Student: An exposed isoleucine sits on a helix of this protein-tyrosine phosphatase from Clostridia, in the middle of the site a nanobody is meant to cover.

The target is: MKTVLFVCTGNTCRSPMAEALFKDLAKKNGLDDIKVMSAGLAAIEGDSATPQAIEVMERRGVDLSDHRARNVDASLVEEADLILTMTDRHKSILSSMYPEAASKIHVLKEYVEGGSVKGELAQILDPFGQPVEVYESCARELEEALTKLIEKLKA

The starting nanobody is: EVQLVESGGGLVQPGGSLTLSCAASGFISNILLEAWYRQAPGKKRELVAGILHNGLLIYMDSVKGRFTISRDNAKNSVYLQMNSLRAEDTAVYYCATLYEEASENKQVWGQGTLVTVSS

Folding the sequences together gives this model.
């Protein structure tokens, strides 16, 4: 069983959406051997996903209402085979926190593009505090990257 | 090159308190994370507490409610207030600063200060 961990700051917007979308995509693509999780660098433990994140996932038939925010810890990092962050800064901070795990920590969009997408283009920006339309754009960006992740993991 | 110097370690009884300080010898711009780590004998170095660039604080679960990280910009220093100390808090404590320079992420470490919690 391969374990994939998505990481953002608060674990209420980007990484819960990534987790939920990837669980759904993996199921639809017959990848039954993948465990999917998410966590935050500085989450308020137990917080629900934002209402906007729940809404855009619901539009896709994906239920995010049971998500509860959690912080990354050594146990999660050790369990994960692949750790995918939303931004370069997330990657740098997480690699500093867990240096022995640095080789399995990647920026999601860089990882799925084989490194051809870098810098600003590789960052999935924080929709927090923005209208639902911004969350919808974020979700579409995640869907595109996660579809490529499915392809990369099947190869 | 900027140096980090820890101080405040020592021997303390269970339930006691210590304040660790981490003084920087010069200015570091574009700080991403200021953090305290610890390493107990035979164990891996682990994050204890940190201050993210946006001001958010992070703590490992075992120290939440007992330890407080803070910054004093006037003294160019980061502090770790440790209360209700337990034997398992015994370790060498290191401060580190992760920062961005010339589009590269860099990290500087202190030399460490020993904290021993024992009767």
């Amino acid at each position: 069983m391969k374990t994939v961990l998505f990481v953002c700051t608060g674990n209420t917007c980007r990484s819960p959406m990534a987790e939920a979308l990837f669980k759904d995509l993996a199921k639809k693509n017959g990848l039954d051997d993948i465990k999917v999780m998410s966590a935050g660098l500085a989450a308020i433990e137990g917080d629900s996903a934002t209402p906007q994140a729940i809404e855009v996932m619901e539009r896709r038939g994906v239920d995010l209402s049971d998500h509860r925010a959690r912080n990354v810890d050594a146990s999660l990092v050790e369990e994960a085979d692949l750790i995918l962050t939303m931004t370069d800064r997330h990657k740098s901070i997480l690699s500093s926190m867990y240096p022995e795990a640095a080789s399995k920590i990647h920026v999601l969009k860089e990882y799925v593009e084989g490194g051809s997408v870098k810098g600003e283009l590789a960052q999935i920006l924080d929709p927090f505090g923005q209208p639902v339309e911004v969350y919808e754009s974020c979700a579409r960006e995640l869907e595109e990257a996660l579809t490529k992740l499915i392809e990369k993991l099947k190869a | 090159e900027v140096q980090l110097v820890e101080s405040g370690g020592g021997l303390v009884q269970p339930g006691g308190s210590l304040t660790l300080s981490c003084a920087a010898s010069g200015f570091i711009s574009n700080i991403l994370l200021e953090a305290w780590y610890r390493q107990a004998p035979g164990k891996k170095r682990e994050l204890v507490a940190g201050i993210l660039h946006n001001g958010l604080l992070i703590y490992m679960d075992s120290v939440k409610g007992r330890f407080t990280i803070s910054r004093d910009n006037a003294k160019n220093s980061v502090y770790l207030q440790m209360n209700s100390l337990r034997a398992e808090d015994t370790a060498v404590y290191y401060c580190a600063t992760l920062y961005e320079e010339a589009s590269e992420n860099k990290q500087v470490w202190g030399q460490g200060t020993l904290v021993t919690v024992s009767s």

How do they meet?

Tutor: Every structure and outcome here is computed rather than measured, so take effects on binding as plausible estimates. With each chain numbered sequentially, not by an antibody scheme, that isoleucine is the target's Ile93. The binder's Leu32, Leu52 and Leu98 gather around it. Nearby, binder Leu47 and Ile58 rest against target Met97, while binder Tyr37 and Gln107 hydrogen-bond to target Ser96.

Student: What happens on changing the binder's glutamine 107 to asparagine, in CDR3?

Tutor: The design ranks lower than the start. Glutamine reaches target Ser96 with a hydrogen bond, and asparagine, a carbon shorter, may fall short. That is an inference, since the variant's placement is uncertain.

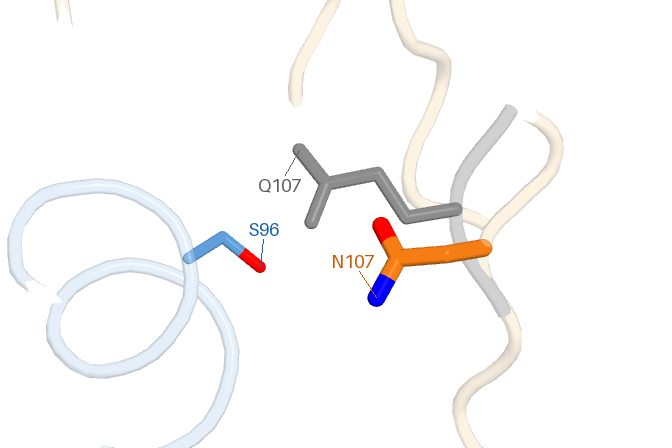
Glutamine 107 to asparagine beside target Ser96, with the old side chain gray, the new one orange and the target's residues blue. These views use one predicted model apiece and draw its polar contacts as dashes; the text follows the consensus of the predictions, so the two can differ.

Student: And leucine 98 to phenylalanine, also in CDR3?

Tutor: It comes out behind the start. Leucine fits against target Ser92 and Ile93, where a rigid ring may be too bulky, though the prediction gives no reliable arrangement to check.

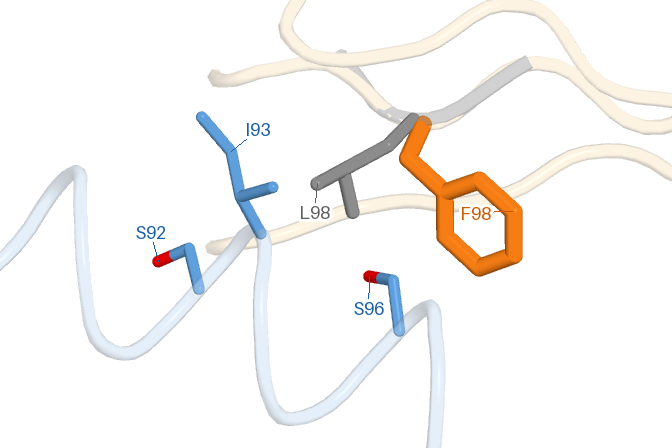
Leucine 98 to phenylalanine, with target Ser92, Ile93 and Ser96.

Student: What about leucine 57 to isoleucine, in CDR2?

Tutor: It ranks about level, so the start remains the working design. Leu57 has no consistent contact with the target, which may be why a similar side chain matters little. The variant's own pose is uncertain.

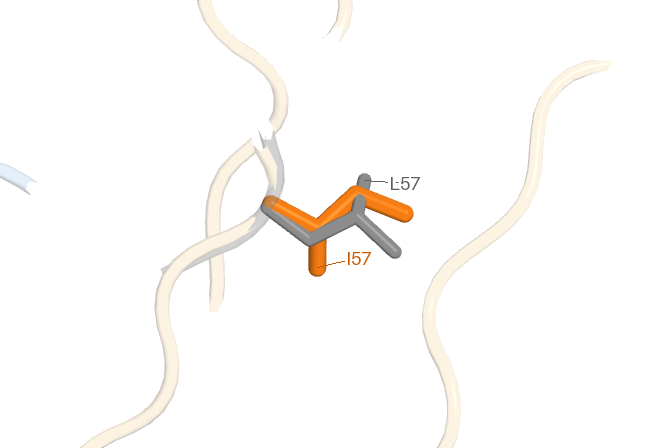
Leucine 57 to isoleucine, overlaid on the earlier pose, with no target residue close enough to draw.

Student: Next door, leucine 56 to arginine?

Tutor: That comes out ahead and becomes the working design. Leucine touches Ala42 in a target loop, whereas arginine lies against target Asn71. A long side chain with a polar tip plausibly suits this more polar edge of the site.

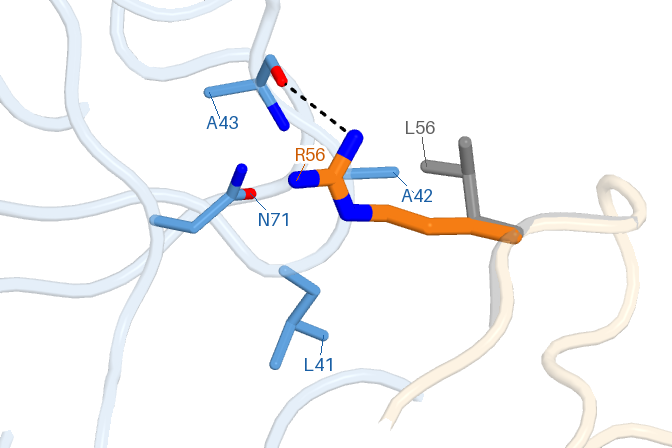
Leucine 56 to arginine, the old binder overlaid on the new pose, with target Leu41, Ala42, Ala43 and Asn71.

Student: How does arginine 56 to tyrosine compare?

Tutor: About even, so arginine stays. Tyrosine trades target Asn71 for Ala42. Elsewhere, binder Tyr37 and Gln107 gain hydrogen bonds to target Ser96 and binder Leu52 gains contact with target Ile93, while binder Leu33 loses touch with Ser96. The gains and losses may simply cancel.

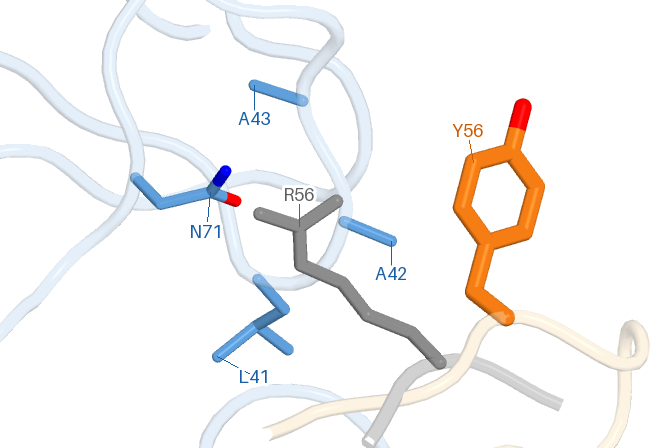
Arginine 56 to tyrosine, with target Leu41, Ala42, Ala43 and Asn71.

Student: In CDR1, what does leucine 32 to isoleucine do?

Tutor: The design ranks far lower. Leucine nestles against target Arg89 and Ile93, and with isoleucine the binder has no dependable placement. Both are equally large and greasy, so shape is the likely issue: isoleucine branches closer to the backbone.

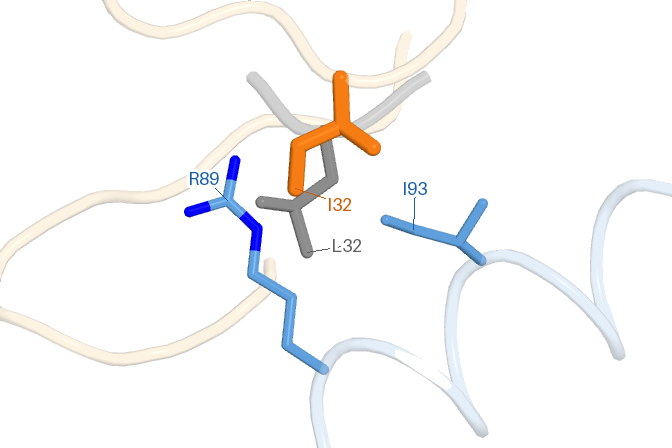
Leucine 32 to isoleucine, with target Arg89 and Ile93.

Student: And leucine 32 to glutamine?

Tutor: Also far behind, with its contacts unresolved. Glutamine puts a polar amide where leucine covers target Ile93 and Arg89, and the isoleucine offers it no hydrogen-bond partner. The position seems to need nonpolar character as well as shape.

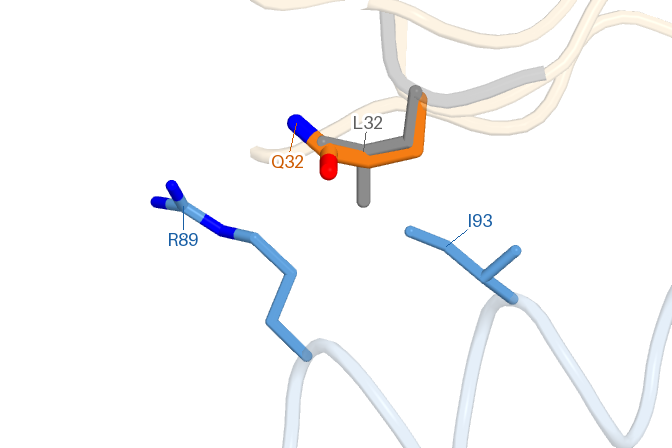
Leucine 32 to glutamine, overlaid on the earlier pose, with target Arg89 and Ile93.

Student: What comes of glutamine 107 to valine?

Tutor: It ranks far below the working design. There, Gln107 only grazes target Ser96, and the valine variant cannot be placed reliably, so the contacts don't explain a drop this large.

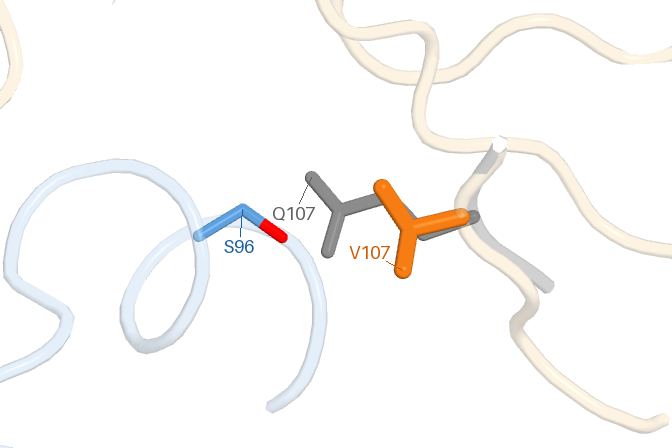
Glutamine 107 to valine, overlaid on the earlier pose, with target Ser96.

Student: How about leucine 98 to arginine?

Tutor: That falls far behind in the prediction. Leucine's snug contact with target Ser92 and Ile93 gives way to an unsettled pose. A long, charged side chain is probably hard to bury against that part of the helix.

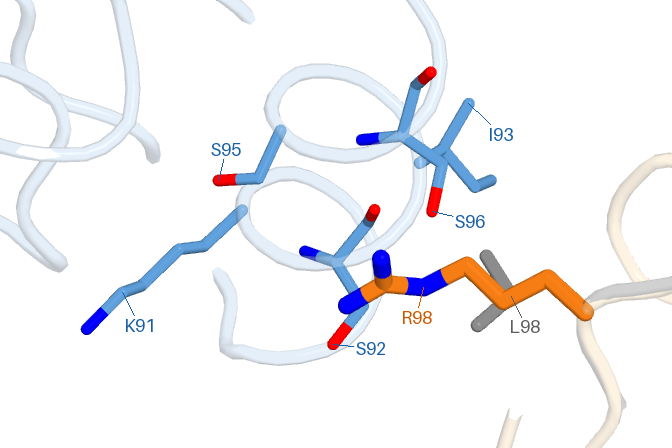
Leucine 98 to arginine, overlaid on the earlier pose, with target Lys91, Ser92, Ile93, Ser95 and Ser96.

Student: And leucine 98 to phenylalanine, now with Arg56 in the binder?

Tutor: It ranks far lower, again without a trustworthy pose. Phenylalanine is hydrophobic too, so greasiness alone apparently cannot replace leucine's fit against target Ser92 and Ile93.

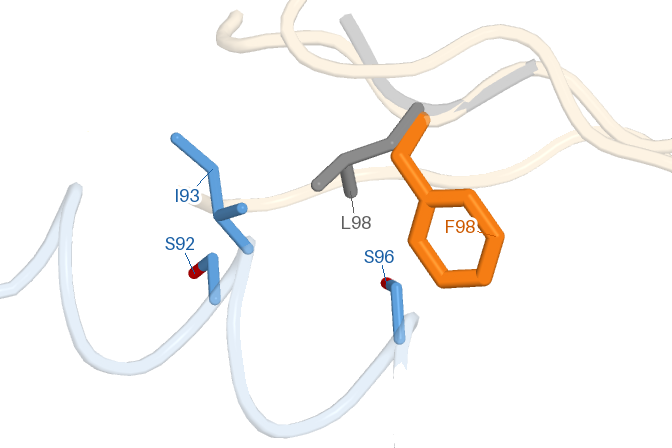
Leucine 98 to phenylalanine, overlaid on the earlier pose, with target Ser92, Ile93 and Ser96.

Student: Further along CDR3, asparagine 105 to phenylalanine?

Tutor: This ranks higher, and Phe105 joins Arg56 in the working design. Asparagine touches and hydrogen-bonds to target Ser92. The ring gives up that bond but spreads across target Asp88, Arg89 and Ser92. Even charged residues have carbon stretches a ring can lie on, and the broader contact presumably outweighs the lost bond.

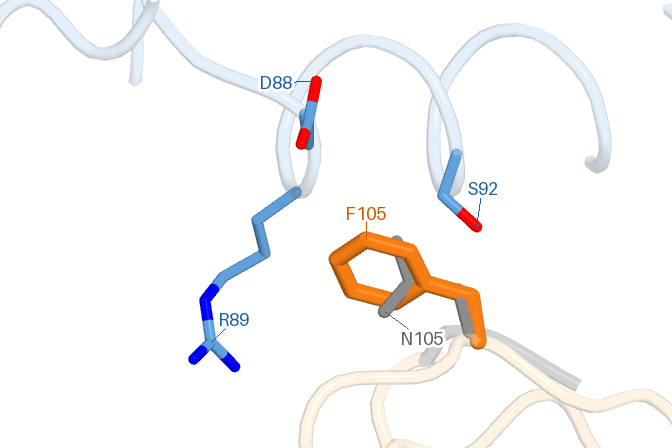
Asparagine 105 to phenylalanine, with target Asp88, Arg89 and Ser92.

Student: What about leucine 33 to glycine, in CDR1?

Tutor: It comes out far behind. Leu33 lies against target Ser96 and Met97. Glycine removes that side chain and loosens the backbone, and either could explain why the binder no longer finds a clear position.

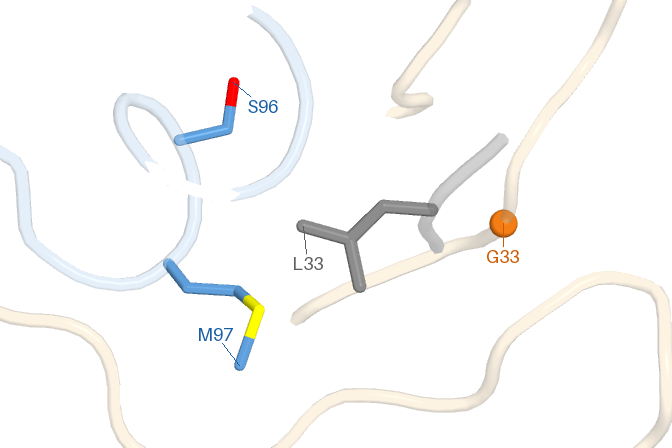
Leucine 33 to glycine, overlaid on the earlier pose, with target Ser96 and Met97.

Student: And leucine 98 to glutamate?

Tutor: Far lower in the ranking, with no clear pose. Burying a carboxylate where leucine meets target Ser92 and Ile93 would likely be costly. Neither charge does well here.

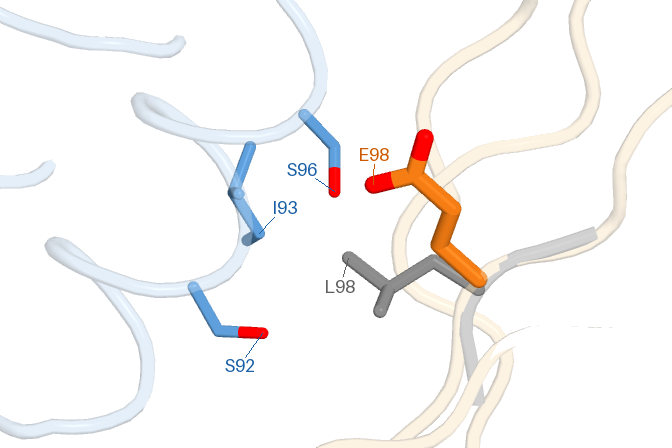
Leucine 98 to glutamate, overlaid on the earlier pose, with target Ser92, Ile93 and Ser96.

Student: In CDR2, how does isoleucine 58 to valine fare?

Tutor: The ranking is essentially unchanged, and isoleucine stays. Both side chains touch target Met97, so the extra carbon seems to add little.

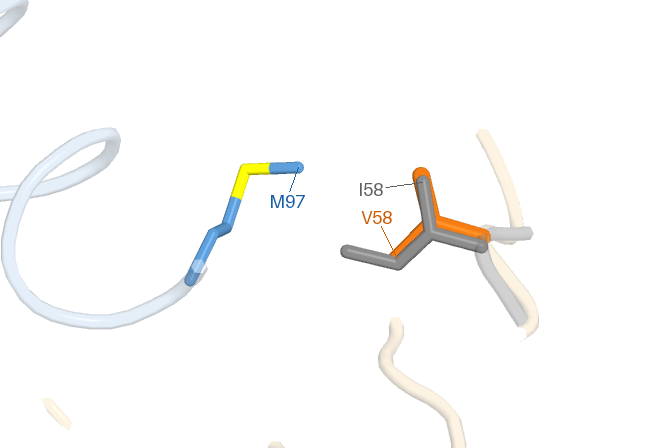
Isoleucine 58 to valine, with target Met97.

Student: In the same loop, histidine 53 to phenylalanine?

Tutor: It comes out far ahead and enters the working design. Histidine only brushes target Ile93, while phenylalanine settles against it and also reaches Thr9 and Ala42 in the target's loops. The slightly larger, nonpolar ring appears to fill the space between helix and loops better.

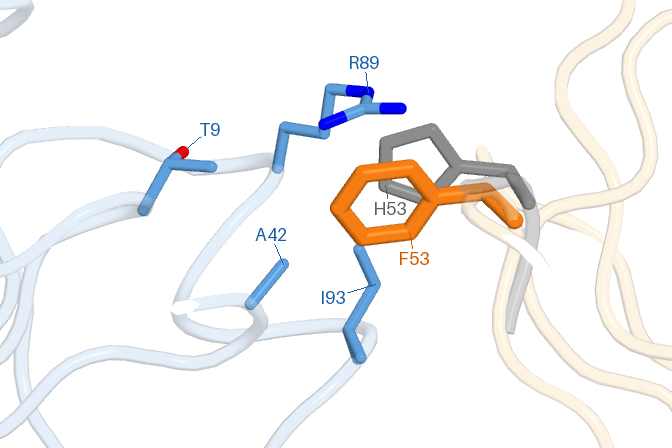
Histidine 53 to phenylalanine, with target Thr9, Ala42, Arg89 and Ile93.

Student: What does leucine 32 to proline do?

Tutor: That design ranks far lower. Proline touches target Ile93 as leucine does, so the contacts don't account for it. Its ring may strain the CDR1 backbone or cover the isoleucine less fully.

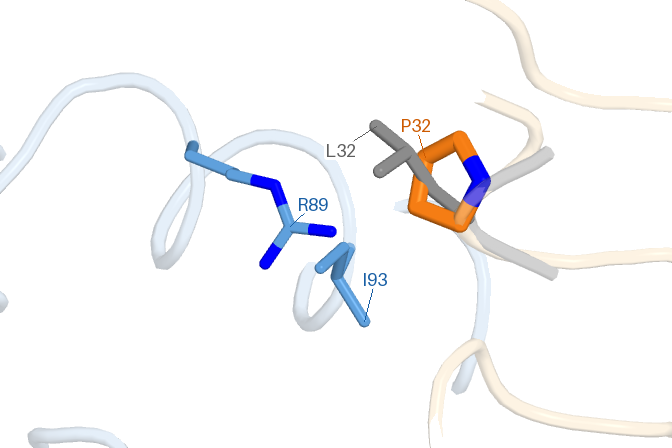
Leucine 32 to proline, with target Arg89 and Ile93.

Student: Which design ranks highest overall?

Tutor: The one combining leucine 56 to arginine, asparagine 105 to phenylalanine and histidine 53 to phenylalanine. It comes out far ahead of the start, with a confidently predicted interface.

Its sequence is: EVQLVESGGGLVQPGGSLTLSCAASGFISNILLEAWYRQAPGKKRELVAGILFNGRLIYMDSVKGRFTISRDNAKNSVYLQMNSLRAEDTAVYYCATLYEEASEFKQVWGQGTLVTVSS

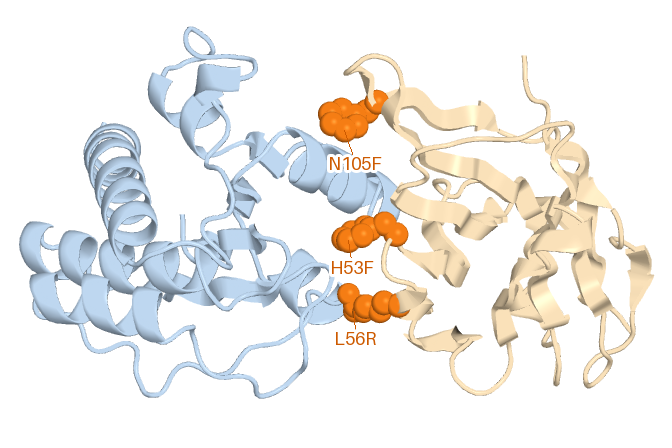
The whole final complex, with the target pale blue, the binder pale orange and the side chains that differ from the start as orange spheres.

Student: So what does this target want from a binder?

Tutor: The predictions favor closely fitted nonpolar cover for its helix. The binder's Leu32, Phe53 and Leu98 surround target Ile93, while its Leu33, Leu47, Leu52 and Ile58 meet target Met97, with valine serving about as well at 58. Phenylalanine is favored at binder position 53, where it bridges helix and loops, and at 105, where it lies over target Asp88, Arg89 and Ser92.

Polar contacts complete the modelled interface. Binder Tyr37 hydrogen-bonds to the backbone of target Ser96, and binder Arg56 to target Asn71 and the backbone of Leu41 and Val72, although tyrosine at 56 ranks similarly in an earlier design.

On the binder, the predictions argue against charge or a phenylalanine ring at 98, against isoleucine, glutamine or proline at 32, against glycine at 33, and against shortening Gln107 to asparagine or valine.